Designing a minibinder against a PaaI family thioesterase

The target is a PaaI family thioesterase from a Betaproteobacteria bacterium, with this sequence: MARALGVRLTSLGRRRVRAELRVKPMHMNRTGRVNGGALMAFADVLGAAGTVANLPPGYRTATLESKTNFFAAGTGPVLKAVSVPLHIGRTTMVWQTTIRNQDGRAVAIVTQTQIVIPGEAAGKNKPEGERRKAEGERAGIGAKRR

The starting design is a helical minibinder of 75 residues: NIKEELDDLFLELAIGEMSSDEFISELKQLLSQGMDPDEAEKAIKKLKDAENNGVSASDIAFEALRIVEKYEENQ

The two are predicted to dock like this:
Amino acid sequence: MARALGVRLTSLGRRRVRAELRVKPMHMNRTGRVNGGALMAFADVLGAAGTVANLPPGYRTATLESKTNFFAAGTGPVLKAVSVPLHIGRTTMVWQTTIRNQDGRAVAIVTQTQIVIPGEAAGKNKPEGERRKAEGERAGIGAKRR
Amino acid sequence: NIKEELDDLFLELAIGEMSSDEFISELKQLLSQGMDPDEAEKAIKKLKDAENNGVSASDIAFEALRIVEKYEENQ
């Protein structure tokens, strides 16, 4: 979803995530404004990234709840977002993301609760026969970069 | 640059497109291709030791970021 959406992280930290959305025609309403759903999807990526940055080994996350307040029309060519934690706990983390136009005007604010769940084991949902540890280290050489 | 590619890898981890093991493997490859061989080898050894000690993928990512920032300062 993030790749298709056009989101790029610009700063990653345990207490702050910054990202940009490159606005494309697929993001826009007929009125020339960025779709509210695109803004919500953009913010979700930052909250997920912030949560993953704080996950202990063997845990995963999912979005439990997200609320958006829209202040102004989103406009291109780039939207900018900053997410900061309101709560980093053992079972939940709450992130607040502010999305701004390139000129700095606030477009939306999103408050999002991520649940922290015992993770899927690396081998539980893997294709049969996959080897992770040693093969992953050696198989990391080459053209798999994107 | 290395930092941008690392950010892209972390995003794939965060959105569930990449497992922790895949992320660490791709991260090692990124360092190997983006740094001088001797510096890459030292960096990869640090990350491998962290992995063997049960350090989370995110903590490994932050150590890699610190290594990359230091490497770029010395260029």

The site on the target is largely hydrophobic. Helices supply Ala2, Val45, Ala49, Val52 and Ala53, strand segments add Val7, Leu9, Leu12 and Gly13, and a loop offers Pro56 and Pro57. Arg3 and Arg14 bring positive charge. The binder covers this surface mainly with helices 1 and 4, and its Asp59 forms a salt bridge with target Arg14.

Every structure and outcome here comes from a computed model, and no binding has been measured. Each variant is built on, and compared with, the best design so far, called the parent.

For S20D with K45Q, the predicted binding outcome is a large gain. Binder positions 20 and 45, in helices 2 and 3, have no steady target contact beforehand, and afterward Asp20 only grazes target Ala121. The added negative charge may suit an arginine-rich target, but the contacts do not explain the gain. Both replacements enter the parent.

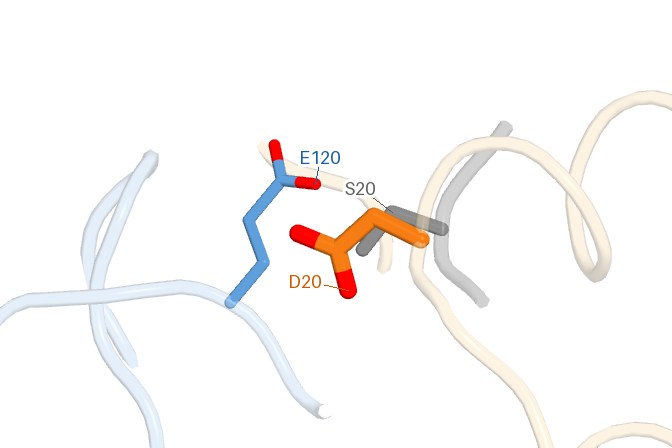
S20D near target Glu120, with the old side chain gray, the new one orange and target residues blue. Only one of the repeated predictions is pictured each time, with dashes for its possible hydrogen bonds; only those that persist from model to model count as bonds in the text.

The K48L and N52D variant is predicted to bind the target worse. Neither helix 3 position holds a target contact before or after, so the contacts offer no reason for the loss or for the accompanying shift in pose. The parent stays.

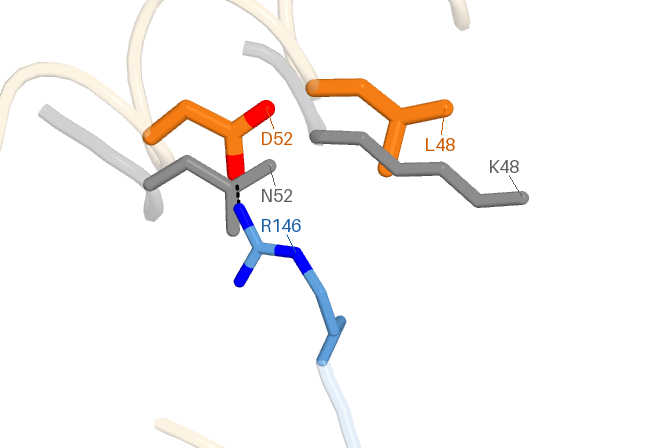
N52D and K48L, with target Arg146.

With E17D and F62L, the modelled grip loosens sharply, and no reliable pose emerges. In the parent, loop residue Glu17 rests on target Met1, while Phe62 in helix 4 spans target Leu12, Gly13, Arg14 and Ala53. Leucine probably cannot cover what the flat ring does, although the shorter Asp17 may share the blame. Both are dropped.

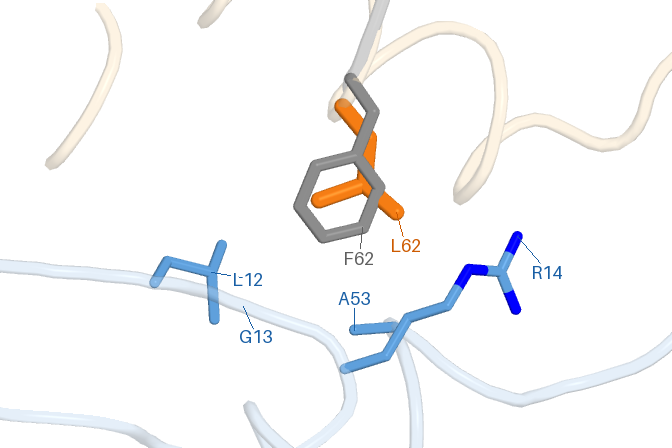
F62L, with target Leu12, Gly13, Arg14 and Ala53.

What L6F does to predicted binding is improve it. Leu6 in helix 1 has no steady contact, whereas phenylalanine reaches target Leu12, plausibly extending the hydrophobic interface. Binder Ser58 also trades hydrogen bonds to the backbone of target Val52 and Ala53 for one to Leu55. Phe6 is carried forward.

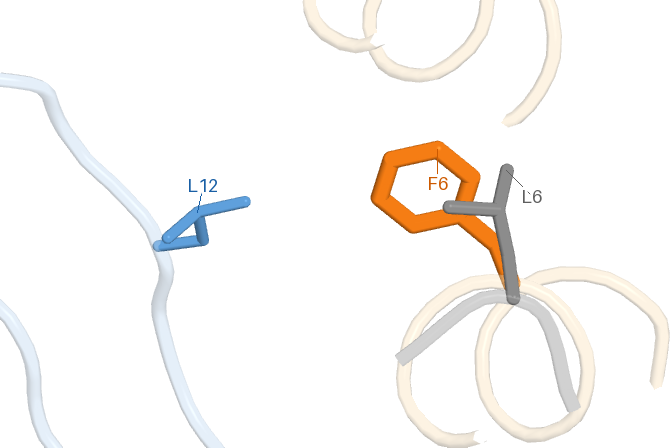
L6F, with target Leu12.

If the binder acquires F10L and F62Y, the complex is expected to be far less stable. The parent's Phe10, in helix 1, lies among target Leu9, Leu12, Ala49, Val52 and Ala53. The variant shrinks that side chain and adds a polar hydroxyl to the ring at 62, and the model cannot place it with confidence. Either change could spoil the fit, and neither is kept.

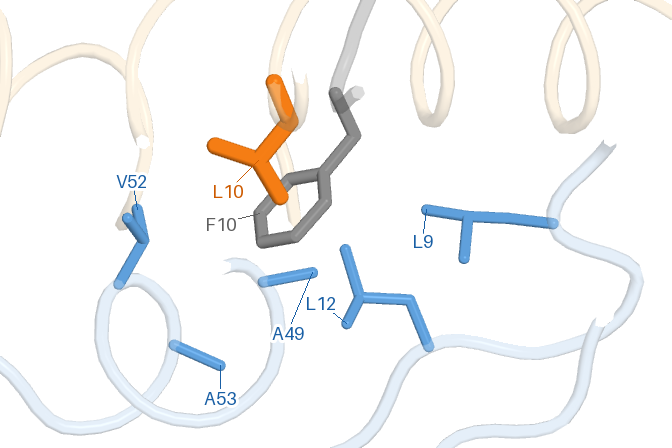
F10L, with target Leu9, Leu12, Ala49, Val52 and Ala53.

For S58I with F62T, the computed outcome is a large loss. In helix 4, Ile58 gives up serine's hydrogen bond and its contact with target Ala53, only brushing Val52, while Thr62 keeps none of the ring's contacts. The pose moves, and binder Phe6, Leu13 and Ser56 lose their partners too. Crowding at 58 and a gap at 62 are both plausible causes. The parent stands.

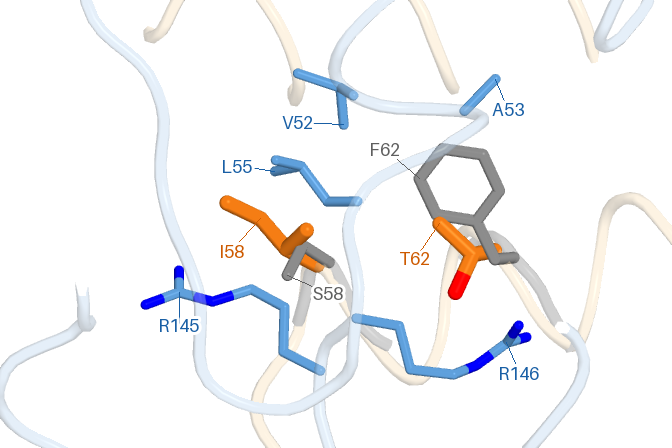
S58I and F62T, with the old binder laid onto the new pose, near target Val52, Ala53 and Leu55.

The F6Y and F62V variant is predicted to bind much worse. Both parental rings touch target Leu12. With one made more polar and the other cut down to valine, no dependable pose remains. The repeated losses cast suspicion on position 62, though Tyr6 is not cleared. Both are discarded.

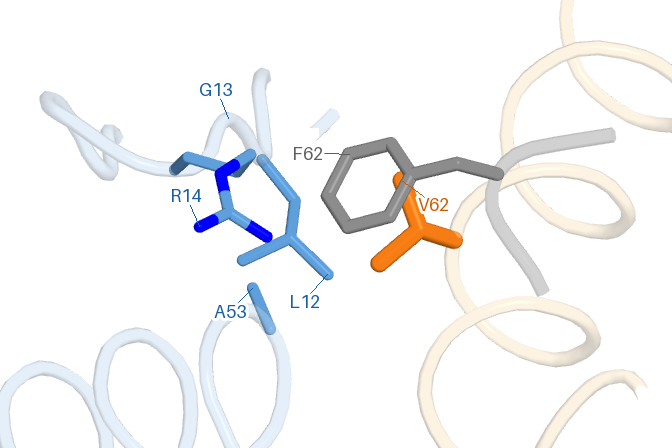
F62V, with target Leu12, Gly13, Arg14 and Ala53.

With A14L and I15W, the predicted grip loosens greatly. Both helix 1 side chains add contacts: Leu14 reaches target Ala48 as well as Ala49 and Val52, and Trp15 adds target Leu5 and a hydrogen bond to Asp44 while retaining Met1, Ala2 and Val45. Yet the pose shifts, pulling binder Phe10 off target Ala49 and Val52, and Phe6 off Leu12. The extra bulk seems to unseat more valuable contacts, and the variant is set aside.

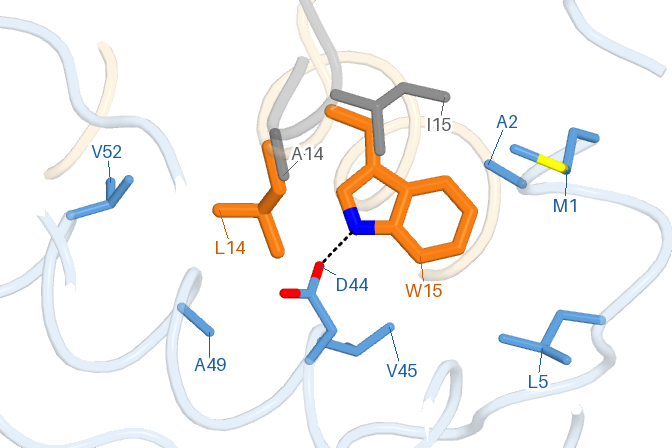
I15W and A14L, with the old binder laid onto the new pose, near target Ala2, Asp44, Val45, Ala49 and Val52.

What D38K does to modelled binding is essentially nothing. The pose shifts, but this helix 3 position stays clear of the target with either charge, which may explain the indifference. The parent keeps Asp38.

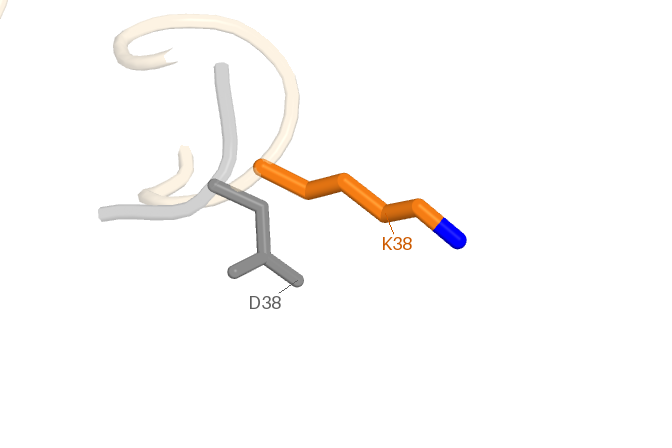
D38K, with no target residue close enough to draw.

Should the binder acquire L11Q and A14Y, the predicted complex becomes far less stable. In the parent's helix 1, Leu11 meets target Ala2, Val7 and Leu9, and Ala14 sits against Ala49 and Val52. The variant has no credible pose, perhaps because it puts a polar amide on a hydrophobic patch and a large ring where a methyl group fitted. Neither is retained.

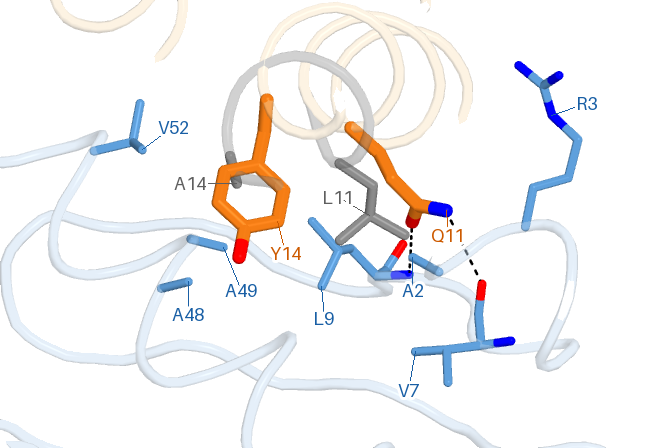
L11Q and A14Y, with target Ala2, Val7, Leu9, Ala49 and Val52.

For E17M with S56F, the predicted outcome is a heavy loss, without a trustworthy pose. Both are loop positions: the parent's Glu17 only skims target Met1, and Ser56 lies against target Pro57. The ring may be too large for that spot, though removing the negative charge could also matter. The parent is unchanged.

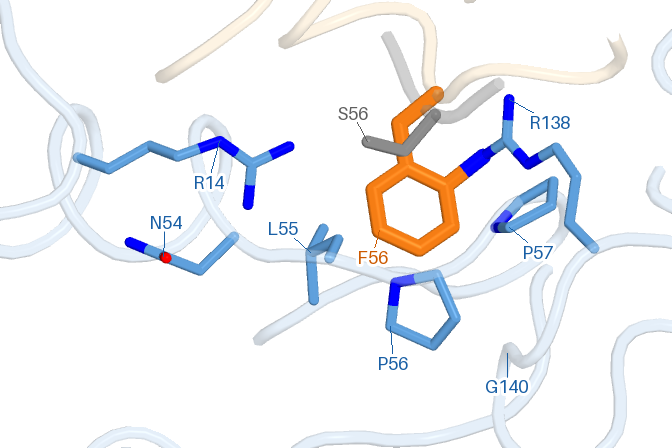
S56F, with target Arg14, Leu55, Pro56 and Pro57.

The I44V and S58A variant is predicted to bind better. Position 44, in helix 3, remains away from the target. Ala58 keeps the contact with target Ala53 but loses serine's hydrogen bond to Leu55, and the pose shifts. That bond appears dispensable, and a methyl group may suit this close approach, but neither replacement can take sole credit. Both join the parent.

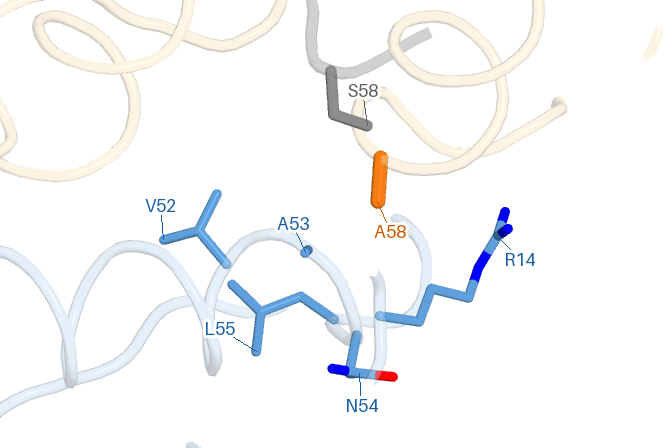
S58A, with target Val52, Ala53 and Leu55.

With D21N, the computed grip neither tightens nor loosens. In helix 2, Asp21 grazes target Lys126, and in a shifted pose Asn21 grazes Glu120 instead. Such fleeting contacts probably contribute little, and Asp21 stays.

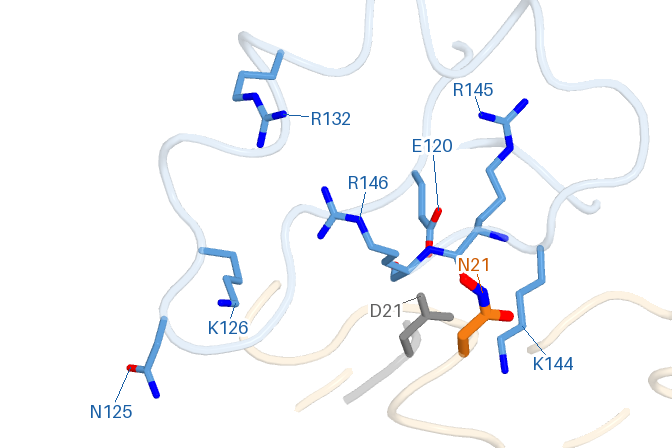
D21N, with target residues including Glu120 and Lys126.

What F10I with K28W does to predicted binding is reduce it severely, leaving the pose uncertain. The parent's Lys28, in helix 2, has no steady target contact, so the likelier cause is losing Phe10 from the middle of the hydrophobic patch. Isoleucine, like leucine, lacks its broad face. Neither replacement is adopted.

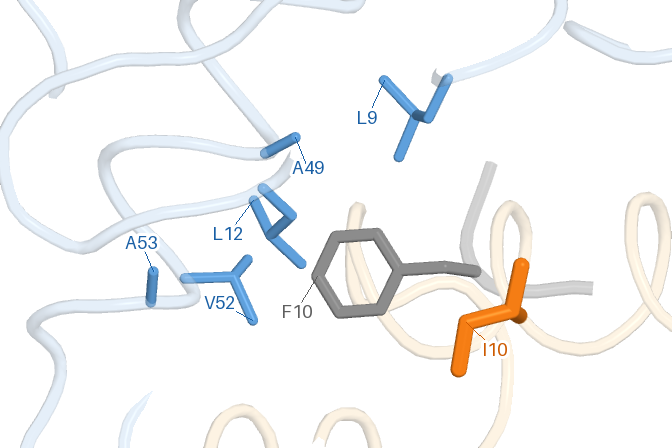
F10I, with target Leu9, Leu12, Ala49, Val52 and Ala53.

Assuming the binder acquires D21N and A43G, the complex is expected to be about as stable as before. The pose shifts and position 21 loses its faint touch on target Lys126, while position 43 in helix 3 makes no contact either way. Both appear peripheral, and the parent remains.

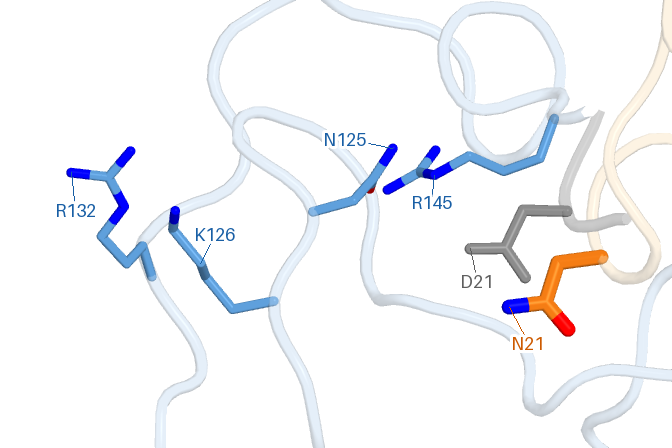
D21N, with target Asn125, Lys126, Arg132 and Arg145.

For D7L with E12K, both in helix 1, the modelled outcome is a gain. Leu7 lies on target Leu9 and Thr10, where aspartate met only Leu9, a reasonable match for a nonpolar side chain. Lys12 rests against target Arg3 despite their like charges, whereas glutamate hardly touched it. As the pose shifts, binder Glu17 gains a salt bridge to Arg3 and Ile15 leaves target Met1. The new packing and salt bridge may outweigh any repulsion. Both replacements pass into the parent.

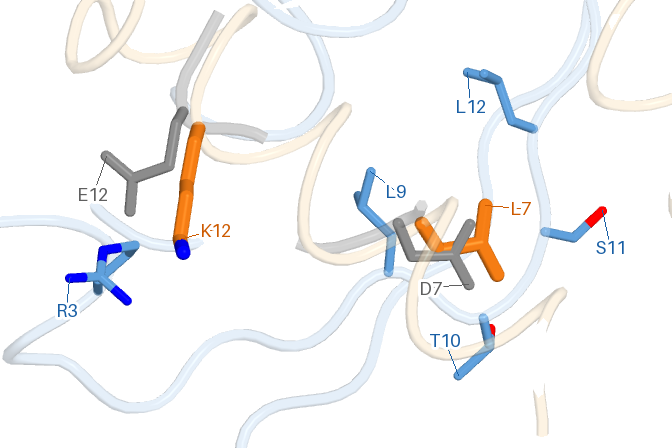
D7L and E12K, with target Arg3, Leu9 and Thr10.

The L11E and F62V variant is predicted to bind worse. Glu11 keeps target Leu9, bonds to its backbone and adds Ala2 and Val45, but brings a charge into nonpolar surroundings. Val62 retains only target Arg14. Binder Leu65 reaches target Leu12, but Phe6 loses it, and the Glu17 salt bridge breaks. The new contacts apparently fail to compensate, so the parent holds.

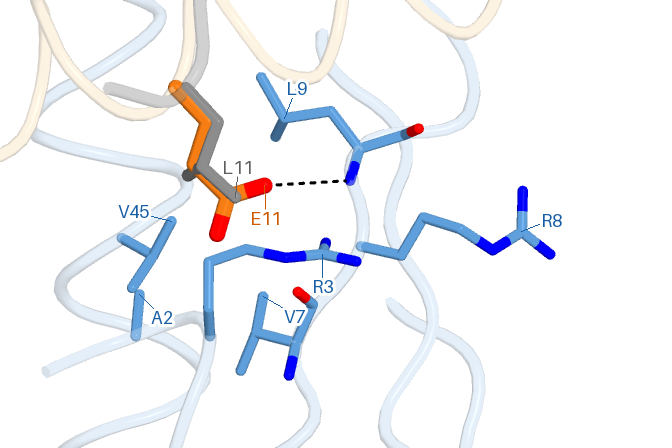
L11E, with target Ala2, Leu9 and Val45.

With D20Q and S56R, the predicted grip loosens markedly. Position 20 goes from no steady contact to a glancing one with target Tyr59. Arg56 keeps target Pro57 and bonds to the Leu55 backbone, but loses Pro56 and brings positive charge close to target Arg14. Bulk and repulsion there may outweigh a new salt bridge from binder Asp8 to target Arg3. Both replacements are dropped.

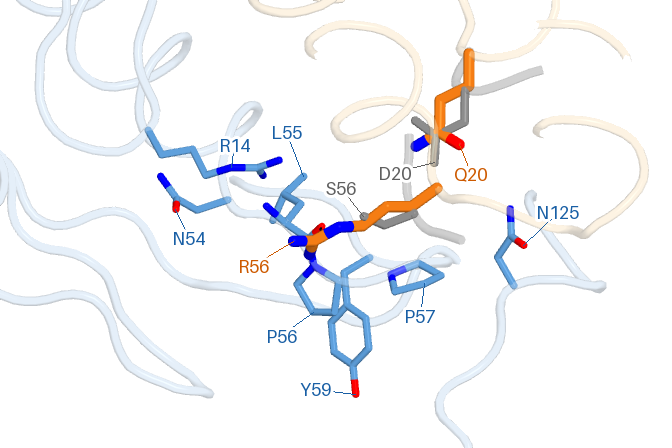
S56R and D20Q, with target Arg14, Leu55, Pro56, Pro57 and Tyr59.

What K12E with S56R does to computed binding is reduce it greatly. Glu12 forms a salt bridge with target Arg3, and binder Glu4 gains one with target Arg8, but the pose shifts and Glu17 loses its own. Arg56 again sits near target Arg14. As the replacement shared with the previous variant, it is the stronger suspect. The parent is retained.

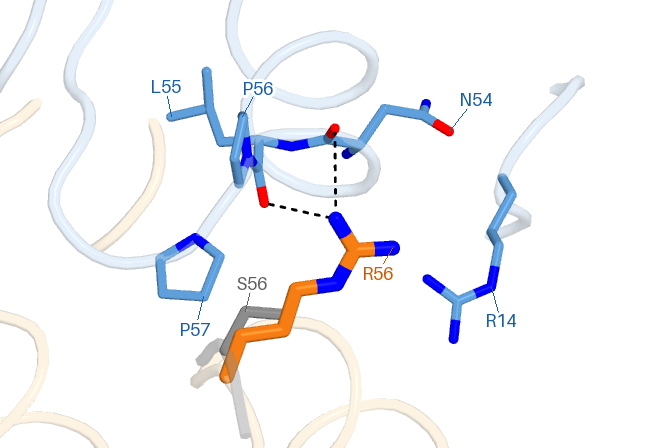
S56R, with target Arg14, Leu55, Pro56 and Pro57.

The best design is therefore the D7L and E12K variant, which also carries L6F, S20D, I44V, K45Q and S58A. It has a confidently modelled interface and is predicted to bind far better than the start: NIKEEFLDLFLKLAIGEMSDDEFISELKQLLSQGMDPDEAEKAVQKLKDAENNGVSAADIAFEALRIVEKYEENQ

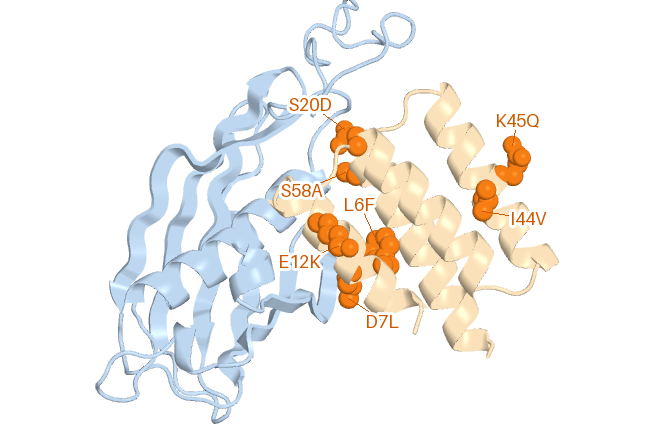
The final complex, with the target pale blue, the binder pale orange and side chains that differ from the start as orange spheres.

The predictions favor a binder that covers the target's hydrophobic patch with Phe10 and Phe62, supported by Phe6 on target Leu12. Every variant replacing Phe10 or Phe62 fares worse, although each also carries a second replacement. Around these rings, the models favor nonpolar Leu7 and Leu11 along the target strand, Leu13 on target Val52, and Ile15 on target Ala2 and Val45. Small side chains seem best at binder positions 14, 56 and 58. At the rim, binder Glu17 and Asp59 pair with target Arg3 and Arg14, and Lys12 is tolerated. Asp20 and Gln45 come with a large but unexplained predicted gain.

The same predictions argue against shrinking the central rings, putting polar groups at binder position 11, adding bulk around 14, 15, 56 and 58, or placing positive charge beside target Arg14. Extra hydrogen bonds and salt bridges appear to offer little when they disturb the hydrophobic fit.